The target is a DUF982 domain-containing protein from Mesorhizobium.

Target sequence: MTDRKSFDSPVKLQVGGDKTLRTVKSVEGACEVLIDWPHARRGPFYQSAREVVEAAIAGTATPQQAREAFAALAAHAGVIVDE

Starting nanobody sequence: QVQLQESGGGLVQAGGSLTLSCAVSGLTVSSYTMGWFRQAPGKEREFVAAIGRIFGTTYYTDSVKGRFTISRDNAKNTVFLQMNSLKPEDTAVYYCAAVEPGRYYDYDNPSDYDYWGQGTQVTVSS

The two are predicted to dock like this:
């Protein structure tokens, strides 16, 4: 079980009621965040991020493309830290 | 040395309620996605409920929506399944399970869960 699809730089999030800092370093890490993404906030940015991240899992997009789509979602949602 | 230990099962009349508990040692429940599965005699293990580790998003199989509630108490390192309006069809062995963090998983697929309890029997009489 390896993290084979690493981002060239991590995406840092501040999430939850306690504002927990989470560092996302890979496509699989981004997938985990998206699986748990709140249902009420799954708008177009979420759908786009999910599609690119899934493509990166399948090998039809790069890890860096997935990073950018995921970071865009996090920024839109207001949870990104010091991008 | 991860241990998940279910309790709270028993015999209950239809329409009744039970609260299942899953006491966990060797991991912190708030750091893992946690799930409940059940297995009736002669059937495959099926998904009941899950709670995600990052946002705490909850998921339920359709047949239990509105009747069951998954929750966790981080101070007690314990996951709960509140089961209301129980039906004979809910009769099964109920299992608590956890997903190793940091990877892709399907919350309703038992093959994606890494740690399992031994189960607690719930029997709902008509």
């Amino acid at each position: 079980m390896t993290d084979r699809k690493s981002f060239d730089s991590p995406v840092k999030l501040q999430v939850g009621g306690d504002k927990t800092l989470r560092t996302v370093k890979s496509v699989e890490g981004a997938c985990e965040v998206l699986i748990d993404w709140p249902h009420a906030r799954r708008g177009p940015f979420y759908q786009s991020a999910r599609e690119v991240v899934e493509a990166a899992i399948a090998g039809t997009a790069t890890p860096q493309q997935a990073r950018e789509a995921f970071a865009a979602l996090a920024a839109h949602a207001g949870v990104i830290v010091d991008e | 040395q991860v241990q998940l230990q279910e309790s709270g099962g028993g015999l209950v009349q239809a329409g009744g309620s039970l609260t299942l508990s899953c006491a966990v040692s060797g991991l912190t429940v708030s750091s893992y996605t946690m799930g409940w599965f059940r297995q009736a005699p002669g059937k495959e293990r099926e998904f009941v409920a899950a709670i995600g580790r990052i946002f705490g998003t909850t998921y339920y199989t359709d047949s239990v929506k509105g009747r069951f509630t998954i929750s966790r108490d981080n101070a007690k390192n314990t996951v709960f399944l509140q089961m209301n309006s129980l039906k004979p069809e809910d009769t099964a062995v109920y299992y608590c399970a956890a997903v190793e963090p940091g990877r892709y998983y399907d919350y309703d697929n038992p093959s994606d869960y890494d740690y399992w309890g031994q189960g607690t029997q719930v029997t709902v009489s008509s």

All structures and binding outcomes described here come from computational prediction, with none measured in a laboratory.

## Candidate 1

Problem: What does R103H, in the binder's CDR3 loop, do to the starting design?

Solution: The prediction is about level, so the starting design remains the incumbent. Arg103 only grazes target Glu28 and Glu32, while histidine rests against target Met1. Arginine appears dispensable at this peripheral position.

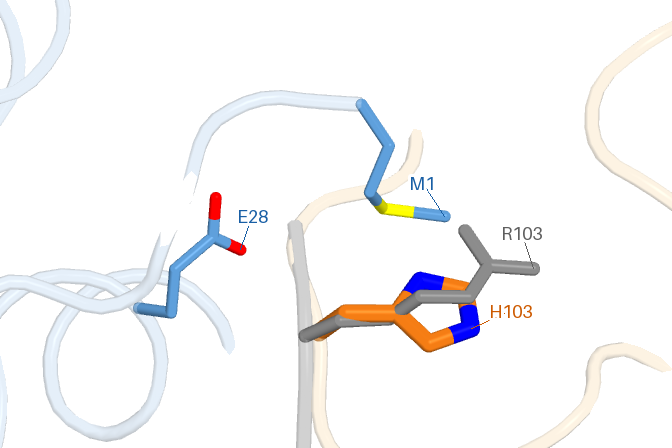
R103H is shown near target Met1 and Glu28, with the old side chain gray, the new one orange and target residues blue. The close-ups each come from a single predicted structure, whose polar contacts are dashed; only those that persist from model to model count as bonds in the text.

## Candidate 2

Problem: How does the binder fare with G52Q and F55L, both in CDR2?

Solution: It comes out behind in the prediction, and the incumbent stays. Gly52 lies at the edge of target Asp36, while Phe55 nestles against target Val15, Val33, Asp36, Trp37 and Pro38. The candidate cannot be placed reliably. Glutamine may crowd the loop, or leucine may underfill this largely nonpolar patch.

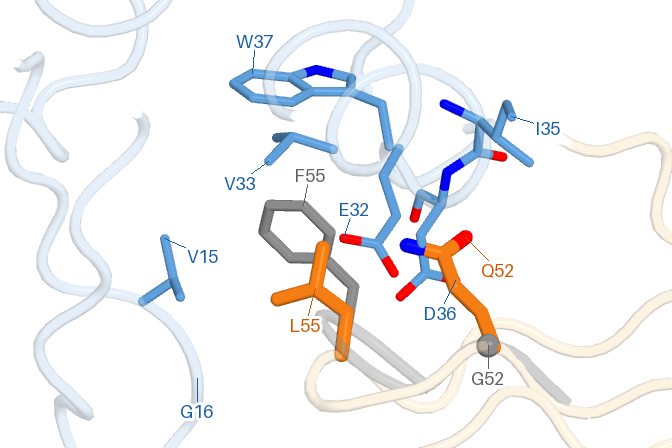
G52Q and F55L are overlaid on the incumbent's pose near target Val15, Val33, Asp36 and Trp37.

## Candidate 3

Problem: What happens when Y104R puts a positive charge in CDR3?

Solution: This is a far better predicted binder and becomes the incumbent. Tyr104 lies against target Cys31 and Ile35. Arg104 touches target Cys31 and Ile57, and its backbone hydrogen-bonds to target Glu28. A flexible, positive side chain plausibly suits this acidic neighborhood, although no salt bridge appears.

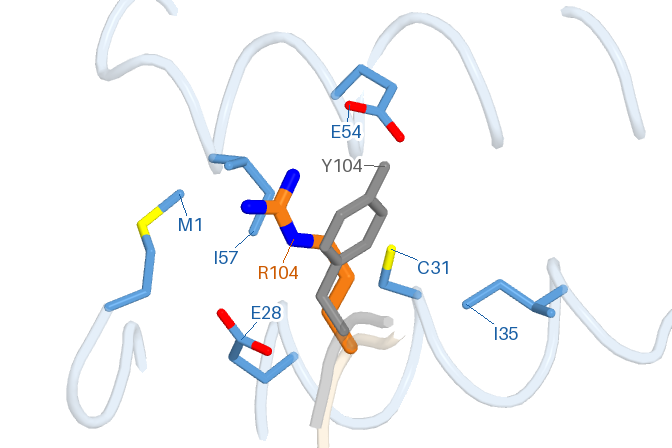
Y104R is shown with target Glu28, Cys31, Ile35 and Ile57.

## Candidate 4

Problem: Where do the CDR3 mutations G102I and Y107N leave the binder?

Solution: They leave it far behind in the prediction and are dropped. In the incumbent, Gly102 bonds through its backbone to target Glu32, and Tyr107 brushes target Ile35. No dependable pose emerges for the candidate. Branched isoleucine might distort the loop, but the mutations' effects cannot be separated.

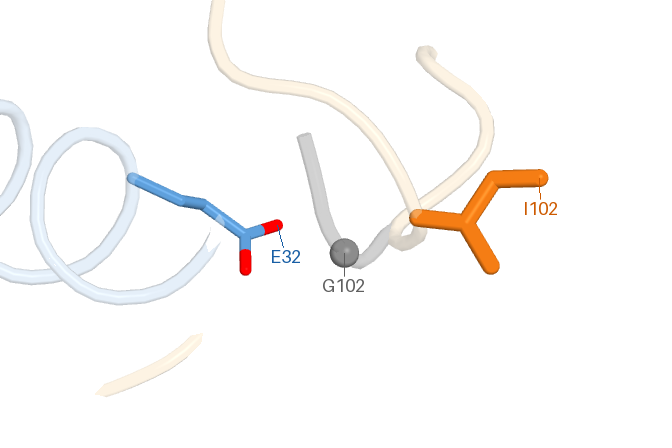
G102I is overlaid on the incumbent's pose beside target Glu32.

## Candidate 5

Problem: Y105F removes a hydroxyl from CDR3. What follows?

Solution: Predicted binding is essentially unchanged, and the incumbent stays. Either ring sits against target Glu32 and Ile35, suggesting that the hydroxyl adds little here.

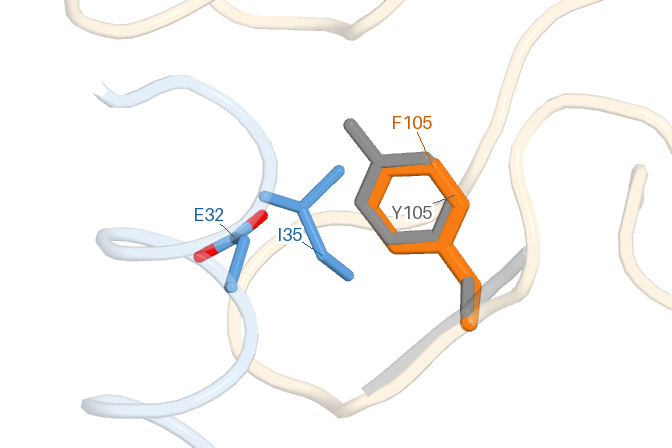
Y105F is shown with target Glu32 and Ile35.

## Candidate 6

Problem: What is the effect of P101R with N109L in CDR3?

Solution: The pair gives a far poorer predicted binder and is discarded. Pro101 only skims target Glu32, and Asn109 has no consistent target partner. The candidate's placement is uncertain, so contacts do not explain the loss. Proline may help hold the loop's shape.

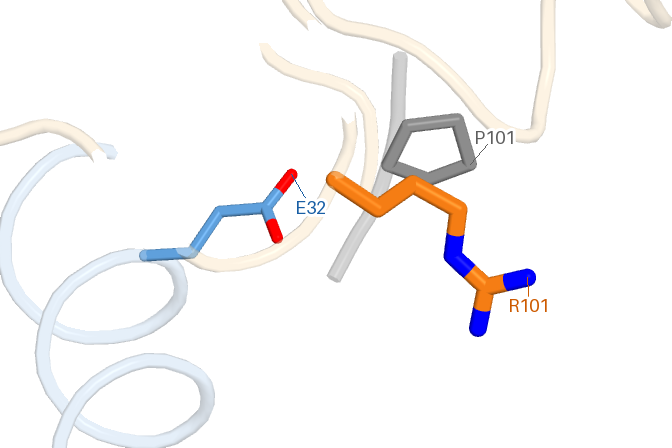
P101R is shown beside target Glu32.

## Candidate 7

Problem: How does Y59W in CDR2 perform alongside Y105F in CDR3?

Solution: The candidate comes out ahead in the prediction, and both mutations carry forward. Tyr59 hydrogen-bonds to target Arg42 and the target's Ile35 backbone, and touches target His39. Trp59 instead lies against target Ile35 and Asp36. Binder Thr57 gains a hydrogen bond to that aspartate, while binder Gly56 loses one.

Phe105 keeps the tyrosine's contacts. Since Y105F alone is neutral, Y59W probably supplies the gain, perhaps through its broader packing surface.

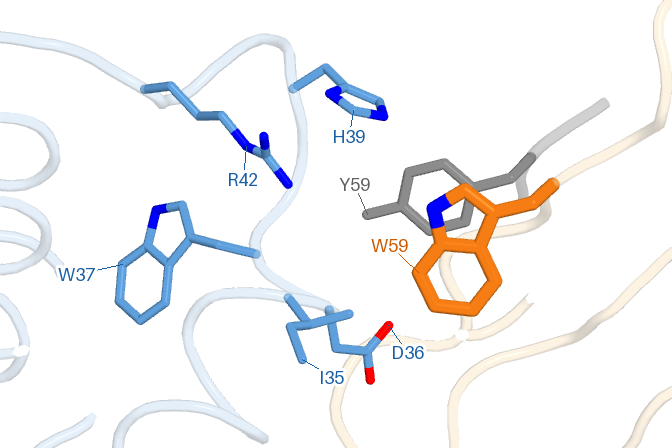
Y59W is shown with target Ile35, Asp36, His39 and Arg42.

## Candidate 8

Problem: What comes of enlarging a CDR2 ring with F55W?

Solution: The prediction puts it far behind, so Phe55 stays. Tryptophan touches the same target residues, including Val15, Trp37 and Pro38. However, binder Trp59 loses its packing against target Ile35 and Asp36, and binder Thr57 loses a bond to that aspartate. The larger ring seems to displace its neighbors, and their new contacts with target His39 apparently fail to compensate.

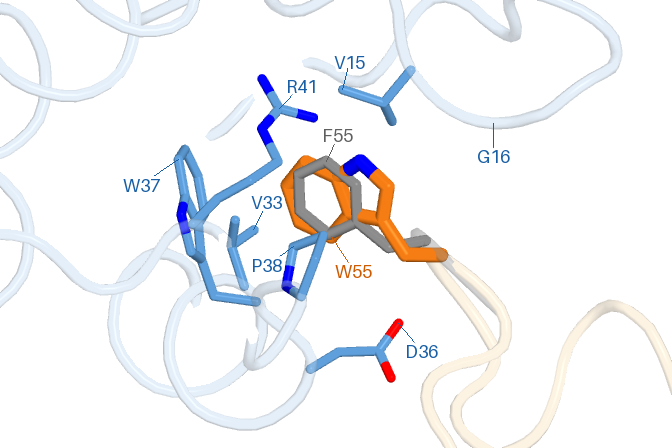
F55W is shown with target Val15, Val33, Asp36, Trp37 and Pro38.

## Candidate 9

Problem: R53F trades a CDR2 charge for a ring. How does it compare?

Solution: It is a poorer predicted binder, so Arg53 stays. Arginine forms a salt bridge with target Glu32, despite lying near positive target Arg22. Phenylalanine touches both but cannot pair charges. Binder Phe105 also loses contact with target Glu32. The salt bridge seems worth the nearby repulsion.

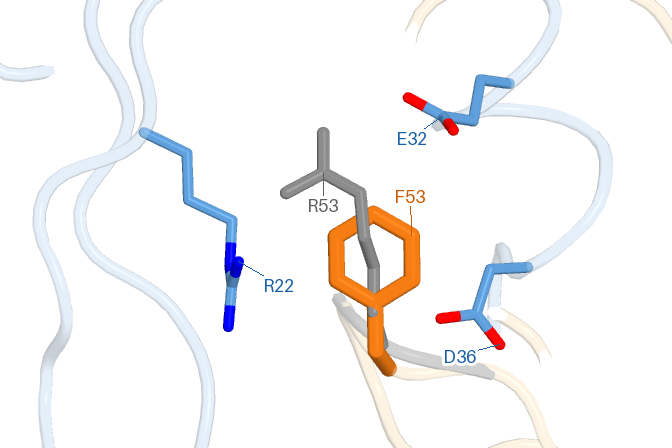
R53F is shown with target Arg22, Glu32 and Asp36.

## Candidate 10

Problem: What results from combining V99I and G102D in CDR3?

Solution: A better predicted binder results, and it becomes the incumbent. Binder position 99 has no lasting target contact with either side chain. Asp102 keeps glycine's backbone hydrogen bond to target Glu32 and adds one to target Arg4, while binder Arg104 loses a backbone-to-backbone bond with target Glu28.

Attraction to target Arg4 may offset the aspartate's closeness to negative target Glu32, but neither mutation is tested alone.

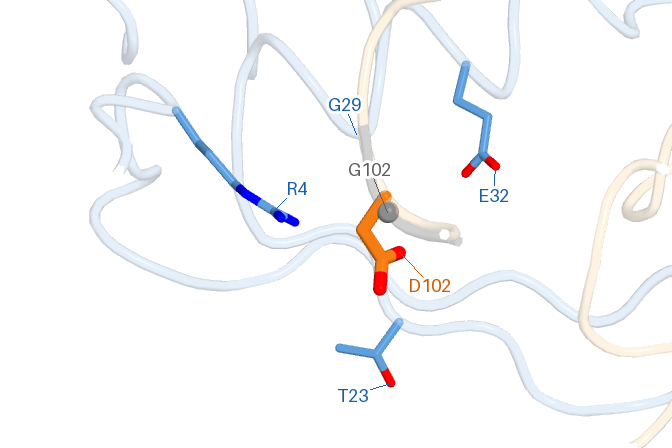
G102D is shown with target Arg4, Thr23, Gly29 and Glu32.

## Candidate 11

Problem: What does neutralizing a CDR3 charge with D108N do?

Solution: The candidate roughly ties in the prediction and is not adopted. Neither residue steadily engages the target, which probably explains the indifference.

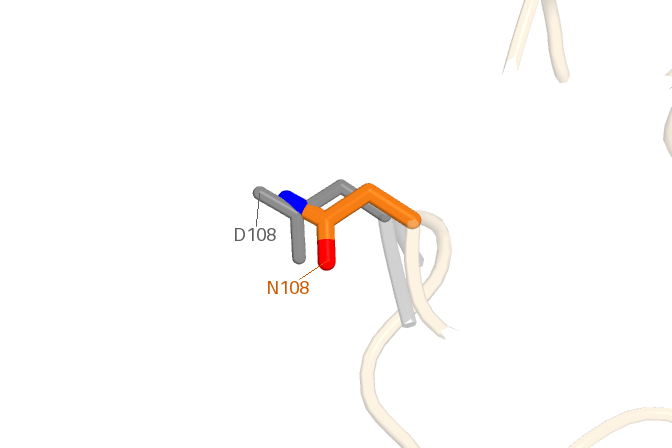
D108N is shown with no target residue close enough to draw.

## Candidate 12

Problem: How do F55Y in CDR2 and F105T in CDR3 fare together?

Solution: They come out far behind in the prediction, and neither is kept. Tyr55 retains phenylalanine's contacts and adds target Gly16, but brings a hydroxyl to a largely nonpolar patch. Where Phe105 covers target Glu32 and Ile35, threonine scarcely reaches the isoleucine. Either the added polarity or the lost packing could be responsible.

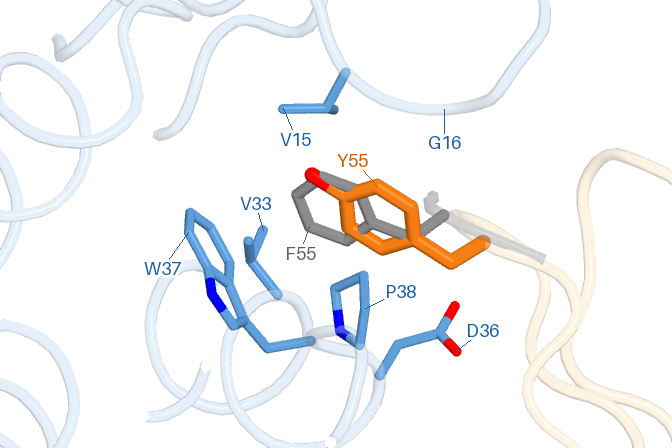
F55Y is shown with target Val15, Gly16, Asp36, Trp37 and Pro38.

## Candidate 13

Problem: What if W59Y and F105Y restore the binder's original tyrosines?

Solution: This makes a far poorer predicted binder, and the incumbent stands. Tyr59 gives up tryptophan's packing against target Ile35 and Asp36 for a bond to the former's backbone and contact with target His39. Tyr105 keeps its packing and adds a bond to target Glu32. Binder Arg53 and Thr57 each lose a bond to target Asp36, which may outweigh the bonds gained.

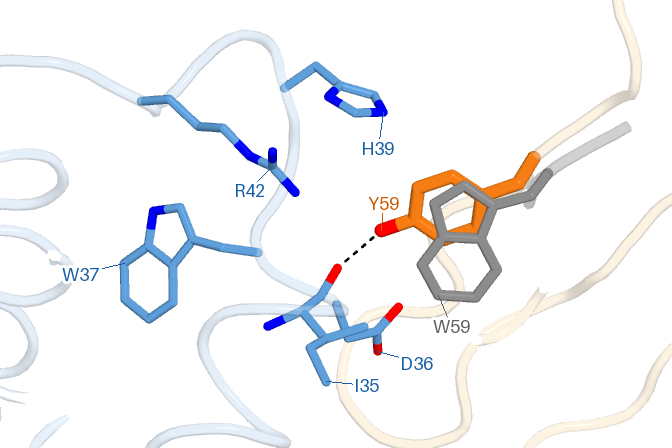
W59Y is shown with target Ile35, Asp36, Trp37, His39 and Arg42.

## Candidate 14

Problem: How does the binder respond to F55L in CDR2 with R104K in CDR3?

Solution: It falls far behind in the prediction, so both are dropped. In the incumbent, Phe55 covers the patch around target Trp37, while Arg104 meets target Glu28 and Cys31. The candidate has no trustworthy pose to compare. Preserving hydrophobicity and charge is apparently insufficient, though neither mutation can be singled out.

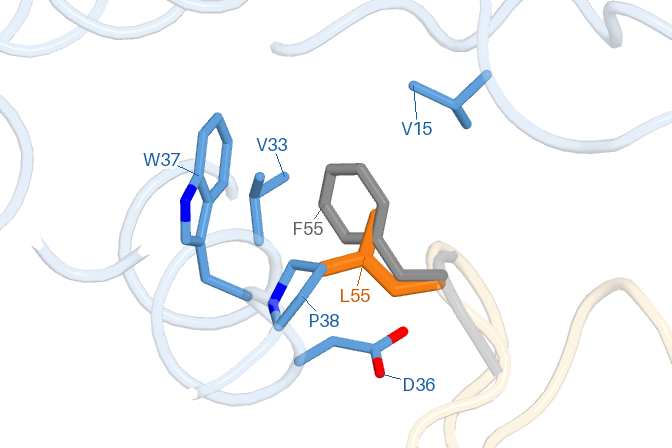
F55L is overlaid on the incumbent's pose near target Val15, Val33, Asp36, Trp37 and Pro38.

## Candidate 15

Problem: What does W59Y do in CDR2 on its own?

Solution: It comes out behind in the prediction, so Trp59 stays. Tyrosine again exchanges packing against target Ile35 and Asp36 for a hydrogen bond and contact with target His39. Binder Arg53 loses its backbone bond to target Asp36. This isolates tryptophan's advantage and suggests that F105Y adds to the larger loss in candidate 13.

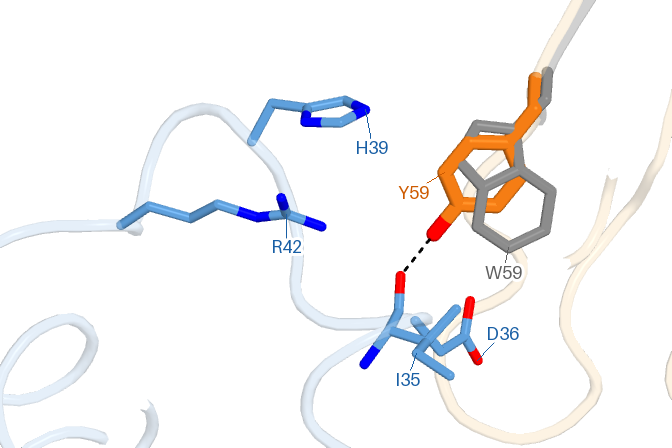
W59Y is shown with target Ile35, Asp36, His39 and Arg42.

## Candidate 16

Problem: How does D106H in CDR3 compare with the incumbent?

Solution: The two are about even in the prediction, and Asp106 stays. Neither side chain holds a target contact. Binder Arg104 regains its backbone-to-backbone bond with target Glu28, without evident benefit.

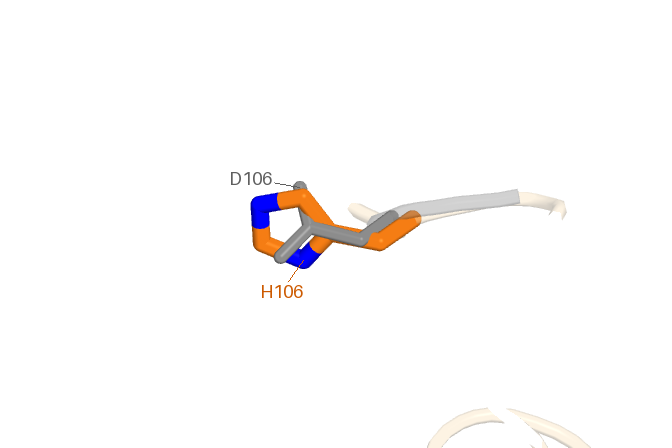
D106H is shown with no target residue close enough to draw.

## What the predictions favor

The best design is candidate 10, which carries Y59W, V99I, G102D, Y104R and Y105F. It is a far better predicted binder than the start, with a confidently modelled interface.

Final sequence: QVQLQESGGGLVQAGGSLTLSCAVSGLTVSSYTMGWFRQAPGKEREFVAAIGRIFGTTWYTDSVKGRFTISRDNAKNTVFLQMNSLKPEDTAVYYCAAIEPDRRFDYDNPSDYDYWGQGTQVTVSS

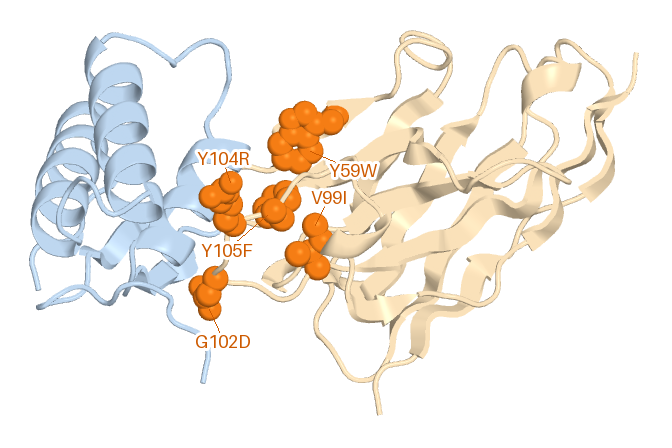
The final complex shows the target in pale blue and the binder in pale orange, with side chains that differ from the start as orange spheres.

In the binder's CDR2, the predictions favor positive Arg53 paired with target Glu32, nonpolar Ile54 and polar Thr57 around target Asp36, and Phe55 against target Val15, Trp37 and Pro38. The broad ring of binder Trp59 suits target Ile35 and Asp36.

In CDR3, they favor Arg104 beside target Glu28 and Cys31, and a ring at 105, preferably phenylalanine, over target Glu32 and Ile35. Binder Asp102 fits near target Arg4, though its gain is seen only together with V99I.

The predictions argue against enlarging binder Phe55 to tryptophan or giving up the Arg53 salt bridge. On the less direct evidence of paired mutations, they also discourage leucine or tyrosine at binder position 55, threonine at 105, and bulky replacements at 52, 101 and 102.